The target is the large ribosomal subunit protein bL25 from Ehrlichia ruminantium.

Target sequence: MTDQTIVKMNAELRNSVGTGPSRTLRRNGAIPAVVYGKHRSPLSIYLSDREFLSKYRSAALSTHLIELEIGEKKEYVLMRDIQKHPVTDRIQHVDFQFIDHGTEIKIEVPLVFVNEQRCVGVKKGGVLNILHRTLHIKCLPNAILQSIEVDLANLTIGHSIHVSDLNLPSEVTVVMKEHNPTLVTISGTSSDQDTSGGESSGTTTSED

Starting minibinder sequence: GYSGYSAYELFLIMLRYIEKENYEKVFEILQSITEKQAEDMRKIFKYYRDEIYPYLSNDEQGDVRRLYWLFLIVVEYQ

The predicted pose of the binder on its target:
Amino acid sequence: MTDQTIVKMNAELRNSVGTGPSRTLRRNGAIPAVVYGKHRSPLSIYLSDREFLSKYRSAALSTHLIELEIGEKKEYVLMRDIQKHPVTDRIQHVDFQFIDHGTEIKIEVPLVFVNEQRCVGVKKGGVLNILHRTLHIKCLPNAILQSIEVDLANLTIGHSIHVSDLNLPSEVTVVMKEHNPTLVTISGTSSDQDTSGGESSGTTTSED
Amino acid sequence: GYSGYSAYELFLIMLRYIEKENYEKVFEILQSITEKQAEDMRKIFKYYRDEIYPYLSNDEQGDVRRLYWLFLIVVEYQ
């Protein structure tokens, strides 16, 4: 029932920046972060590690608008990047972008491949080859997609699904580096092409 | 300004500011780069993404990604 399109989060302005202050923040249960935009000077902030992880676990933050309460002011942002520690997986830094409601944004939206179990090509022993797991789209902030479903049910061996085959809302434009890229394909296997006839049955009794 | 610098020189200068978390200076530089510098910088980021990134430390990877996002947002995105 609850709409999760806007995630609320508290932040504070940083008094000092740099490696030392950032290490101190992390030791004290905070995550250093930055907010930047095309026409606005960057803000250096910090977040509660506990609060951020709580929100991060409950939602895919990269495809949600976030309302940052920075002191007494509210800023609407999109999460752009997370830096994690390679060993501990602790979040070391977060990047946000300032969002203007009237300006189109570019986001990377995950592709969700559904109905694989019903996929004709896979049932026949074909090999599913996923070529892209995300798409870059351009839209207004109020039209952000959480994911894009790609239905595999009717995909057969030797066939593919391209960007043009997707049924996307008119408010969304795919940002394409190449013309109409292939998203997923199914390649055949030798078992699908196996003949039960002449070779296996014998040899000398049939033509050859 | 910064018009007398090569794109690679600016890239290295901005990475140093990123390391020090001086994002305001990086923002200032990015707002002042020429179209030629921006074009060359796209090639530098592509080279780093394709060839260099796996050999960088975690901190260096983070710094390059952050500079790339700043470049995208300030220079490329509308």

All structures and binding effects here are computed, and none has been tested by experiment.

Q: What happens when binder Tyr23 changes to Gln and Val74 to Trp?

A: Predicted affinity decreases sharply from that of the parent, the best design so far. Tyr23 lies against target Val34 and Pro42 and hydrogen-bonds to target His93, while Val74 only grazes target Gly37 and Lys38. The mutant cannot be placed reliably on the target. The lost ring, the added bulk or both could be responsible.

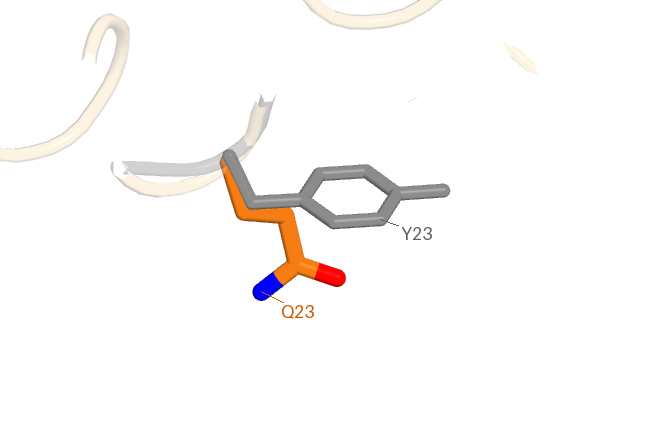
Binder Tyr23 to Gln, with the parent overlaid on the new pose, old side chain gray and new orange; target residues, otherwise blue, are too distant to appear. Here and below, any dashes link polar atoms that lie close in one sampled model; the discussion ignores those that don't recur across predictions.

Q: How does binder Tyr77 to Asp fare?

A: It is predicted to bind worse. Tyr77, in the terminal loop, rests on target Lys106 and makes a backbone hydrogen bond to target Lys38. Asp trades both for a salt bridge with Lys38, which may not repay the cost of drawing charged groups away from water.

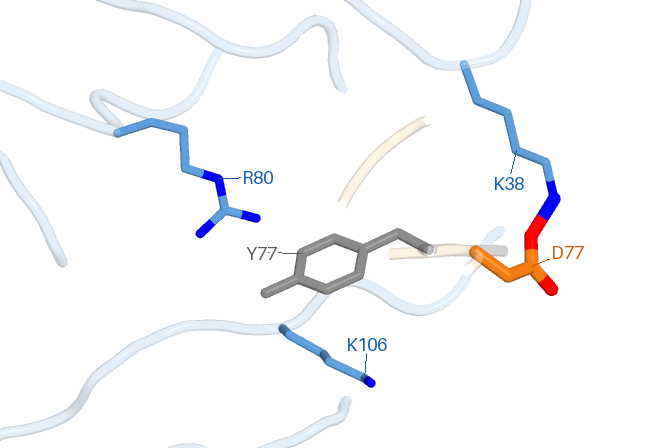
Binder Tyr77 to Asp, with target Lys38, Arg80 and Lys106.

Q: What about binder Glu21 to Gln, Trp69 to Gln and Leu70 to Glu together?

A: By the model, this mutant is far less likely to bind. In the parent, Glu21 reaches from a loop to form a salt bridge with target Arg14 and hydrogen bonds with target Ser22 and the Gly18 backbone. Trp69 and Leu70, on helix 4, both cover target Tyr36. No dependable bound arrangement emerges for the mutant, plausibly because it gives up a charge pair and hydrophobic packing at once.

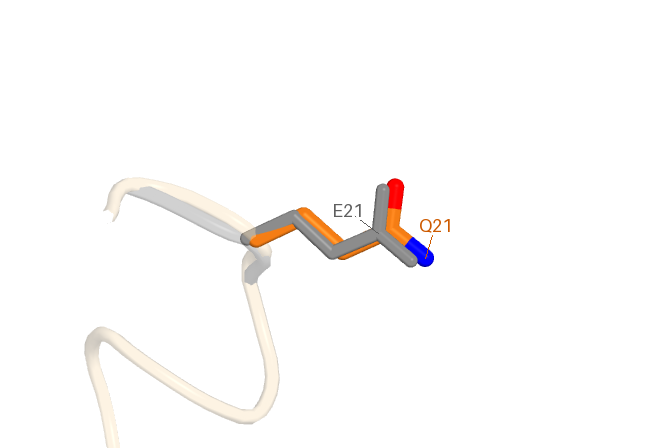
Binder Glu21 to Gln, with the parent overlaid on the new pose and no target residue near enough to draw.

Q: What does binder Trp69 to Lys do?

A: The substitution is expected to hurt. The tryptophan spans target Tyr36, Arg80 and Asp81. Lys still touches Tyr36 and hydrogen-bonds to the Arg80 backbone, but loses the rest of that packing. A thin, flexible chain seems a poor replacement for a broad ring here.

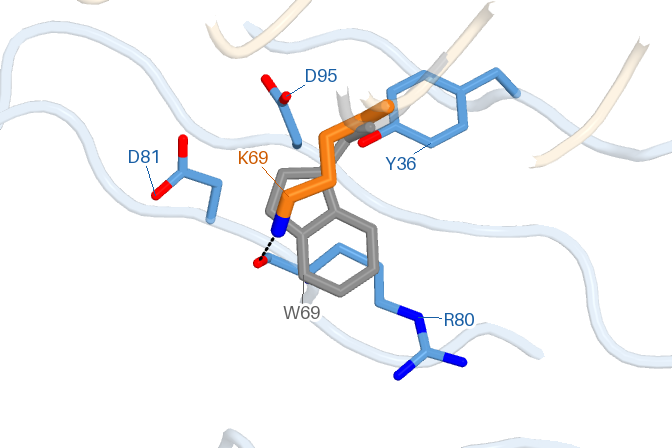
Binder Trp69 to Lys, with target Tyr36, Arg80, Asp81 and Asp95.

Q: How do binder Arg49 to Asp and Asn58 to Asp affect binding?

A: Predicted affinity probably decreases. Replacing Arg49 on helix 3 removes a positive charge near target Lys177, but Asp49 finds no lasting partner. On helix 4, Asp58 stays against target Pro86 while losing the asparagine's hydrogen bonds to target Gln92 and the Lys84 backbone. A carboxylate cannot donate hydrogen bonds as an amide does, which may outweigh any relief from repulsion.

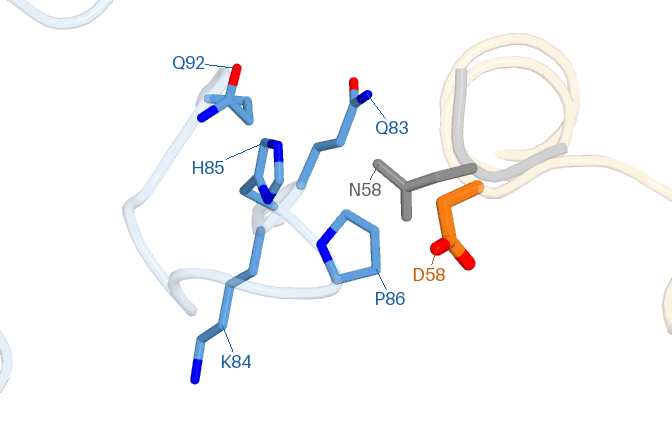
Binder Asn58 to Asp, with target Lys84, Pro86 and Gln92.

Q: What follows from binder Phe27 to Leu, Gly62 to Tyr and Ile73 to Trp?

A: This mutant is predicted to bind far worse. In the parent, Phe27 on helix 2 lies along target His39 through Pro42, Gly62 skims target Gln83, and Ile73 fits against target Tyr36, Gly37 and Gln97. Two larger side chains might crowd helix 4 away from the target, but the mutant's placement is too uncertain to show a cause.

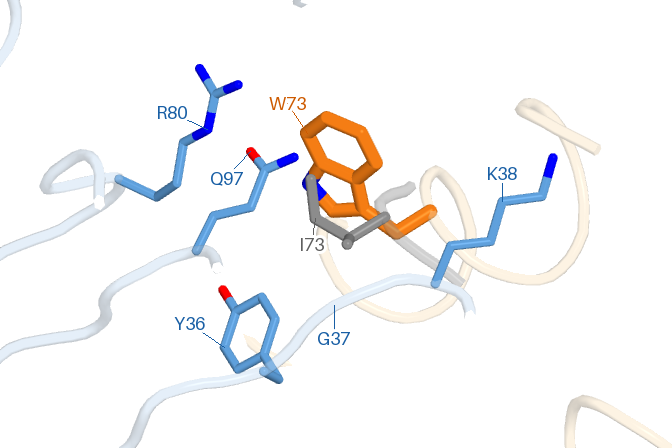
Binder Ile73 to Trp, with target Tyr36, Gly37, Lys38, Arg80 and Gln97.

Q: What happens when binder Leu70 changes to Met?

A: Predicted affinity increases greatly, and this mutant replaces the starting design as parent. Both side chains sit against target Tyr36, and neighboring binder Trp69 gains a hydrogen bond to the backbone of target Arg80. The unbranched, flexible methionine may fit the aromatic ring more closely, although the contacts alone hardly explain so large a gain.

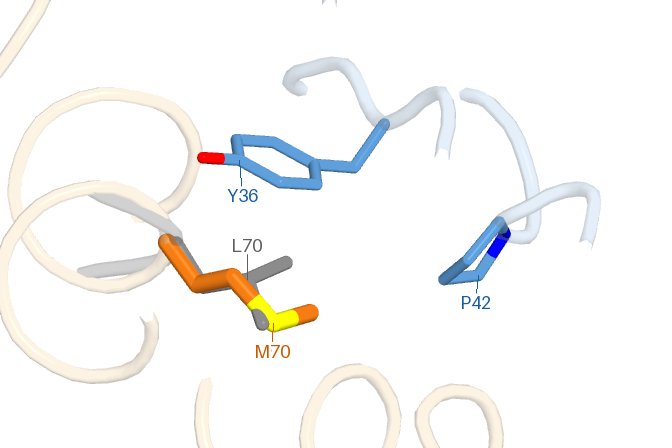
Binder Leu70 to Met, with target Tyr36 and Pro42.

Q: With Met70 in place, how do binder Glu21 to Gly, Phe27 to His and Ile73 to Ala fare?

A: The combination is expected to hurt, though with some doubt. Gly21 loses the salt bridge to target Arg14 and the hydrogen bonds to target Gly18 and Ser22. His27 exchanges much of the phenylalanine's packing for hydrogen bonds to the target backbone at Gly37, Lys38 and Arg40. Ala73 still touches target Tyr36 and Gln97, but no longer Gly37. The missing glutamate is a plausible cause.

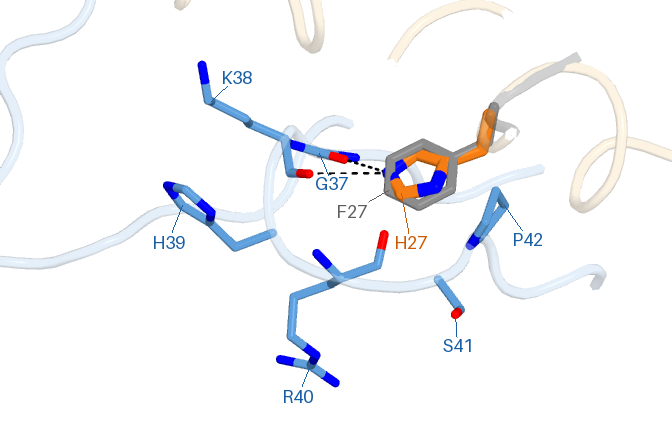
Binder Phe27 to His, with target Gly37 through Pro42.

Q: What about binder Phe27 to His, Asp63 to Arg and Ile73 to Ala?

A: This mutant is predicted to bind better, and all three substitutions pass into the parent. His27 keeps only target Pro42 of the phenylalanine's partners, Ala73 keeps target Tyr36 and Gln97, and neither Asp63 nor Arg63 contacts the target consistently. The binder's tail also shifts, bringing Gln78 onto target Gln97 and Lys106. The previous mutant differs only at positions 21 and 63, so keeping Glu21, gaining Arg63 or both account for their different outcomes.

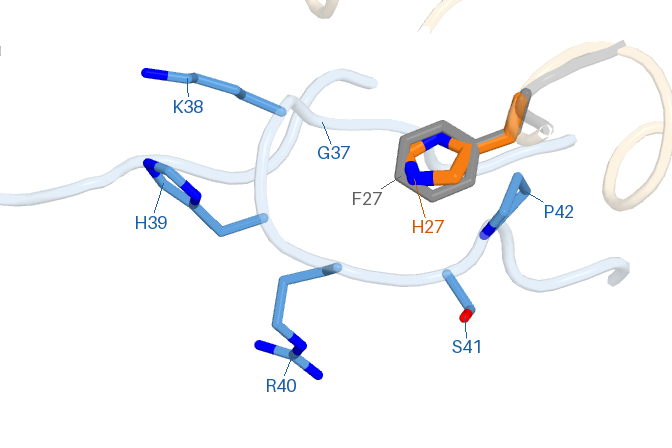
Binder Phe27 to His, beside target Gly37, Lys38, His39, Arg40, Ser41 and Pro42.

Q: How does this parent respond to binder Glu19 to Thr and Arg65 to Tyr?

A: Its predicted affinity decreases steeply. Binder position 19, on helix 1, only brushes target Thr19 either way. On helix 4, Tyr65 still leans on target Asp81 but cannot form the arginine's salt bridge, and binder Asp59 loses a hydrogen bond to target Gln83. The broken charge pair is the likelier explanation, though neither substitution is tested alone.

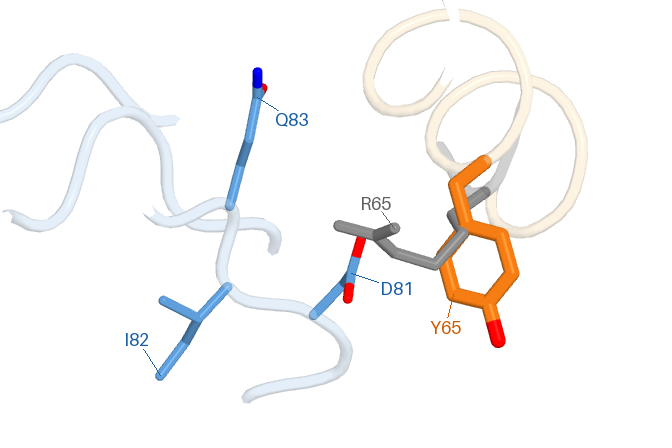
Binder Arg65 to Tyr, with target Asp81, Ile82 and Gln83.

Q: What do binder Lys20 to Asn, Glu21 to Gly and Gly62 to Tyr do together?

A: They make binding less likely, by the model. Position 20 stays at the fringe of the interface. Tyr62 adds packing along target Asp81 through Gln83 and a hydrogen bond to the Ile82 backbone, but binder Asn58 and Arg66 lose hydrogen bonds to target Lys84 and Gln83, respectively. Gly21 again gives up the bonds to target Arg14, Gly18 and Ser22. The new contacts apparently fail to cover these losses.

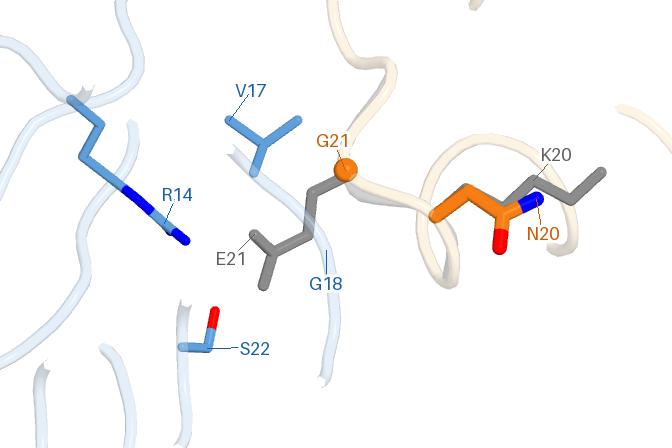
Binder Glu21 to Gly and Lys20 to Asn, with target Arg14, Val17, Gly18 and Ser22.

Q: What is the effect of binder Trp69 to Asp?

A: It is expected to hurt badly. The ring's packing against target Tyr36, Arg80 and Asp81 disappears, and a negative charge now sits near target Asp81 and Asp95. Repulsion probably compounds the loss of contact surface.

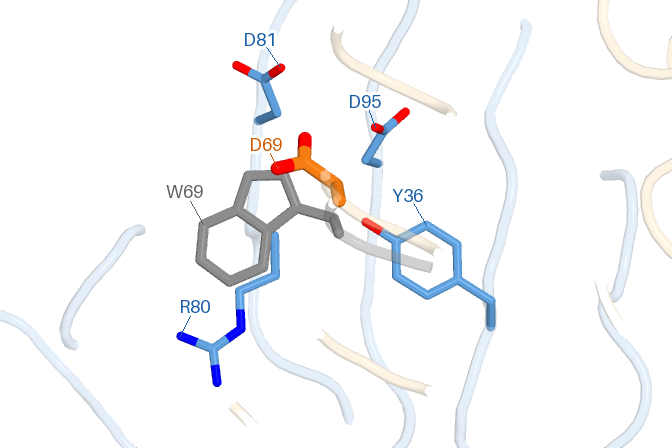
Binder Trp69 to Asp, with target Tyr36, Arg80, Asp81 and Asp95.

Q: How do binder Val74 to Ile and Tyr77 to Asn fare?

A: Predicted affinity increases slightly, and both are carried forward. Ile74, like valine, makes only glancing contact with target Gly37 and Lys38, and Asn77 rests on Lys38 as the parent's tyrosine does. These unchanged contacts leave the small gain unexplained.

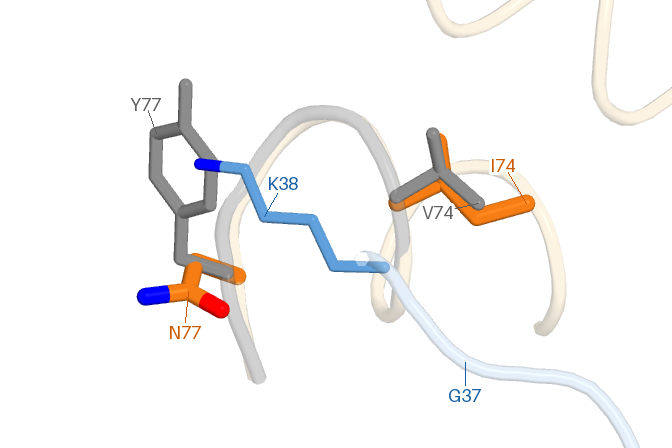
Binder Tyr77 to Asn and Val74 to Ile, with target Gly37 and Lys38.

Q: What happens when binder Trp69 changes to Tyr?

A: Predicted affinity is about the same, and the parent keeps Trp69. Tyr covers the same target residues, Tyr36, Arg80 and Asp81, without the hydrogen bond to the Arg80 backbone. Alongside the Lys and Asp mutants, this suggests that an aromatic face matters more here than that bond.

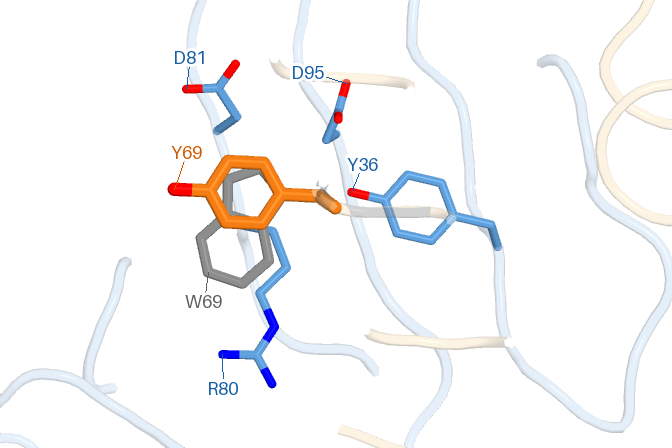
Binder Trp69 to Tyr, with target Tyr36, Arg80, Asp81 and Asp95.

The best design of the series carries Phe27 to His, Asp63 to Arg, Leu70 to Met, Ile73 to Ala, Val74 to Ile and Tyr77 to Asn. It is predicted to bind far better than the start, and its interface is modeled with confidence.

Final sequence: GYSGYSAYELFLIMLRYIEKENYEKVHEILQSITEKQAEDMRKIFKYYRDEIYPYLSNDEQGRVRRLYWMFLAIVENQ

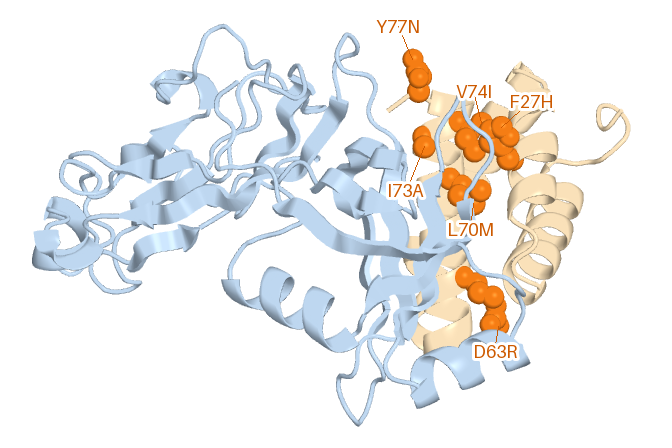
The whole final complex, with the target pale blue, the binder pale orange and the side chains that differ from the start as orange spheres.

The predictions favor a binder whose helix 4 covers target Tyr36 with hydrophobic side chains and meets the nearby acidic strands with positive ones. That means Trp or Tyr at binder position 69 and Met at 70, the only substitution that raises predicted affinity when tested alone. Binder Arg65 pairs with target Asp81, and binder Arg66, never varied, pairs with target Asp95 and hydrogen-bonds to target Gln83 and His93.

Around this center, the favored binders keep Glu21 for target Arg14 and Ser22, Tyr23 against target Val34 and Pro42, and the Asn58 amide for the backbone of target Lys84. Binder His27 hydrogen-bonds to the target backbone at Gly37, Lys38 and Arg40 in the final model. A small Ala suffices at binder position 73 and a neutral Asn at 77, though these, like His27, are judged only in combination.

The predictions argue against Lys or Asp at binder position 69 and Asp at 77. Less directly, from combined substitutions, they argue against removing the charge of Glu21 or Arg65 and against putting Tyr in place of Gly62. A new salt bridge or hydrogen bond is best weighed against the contacts it displaces.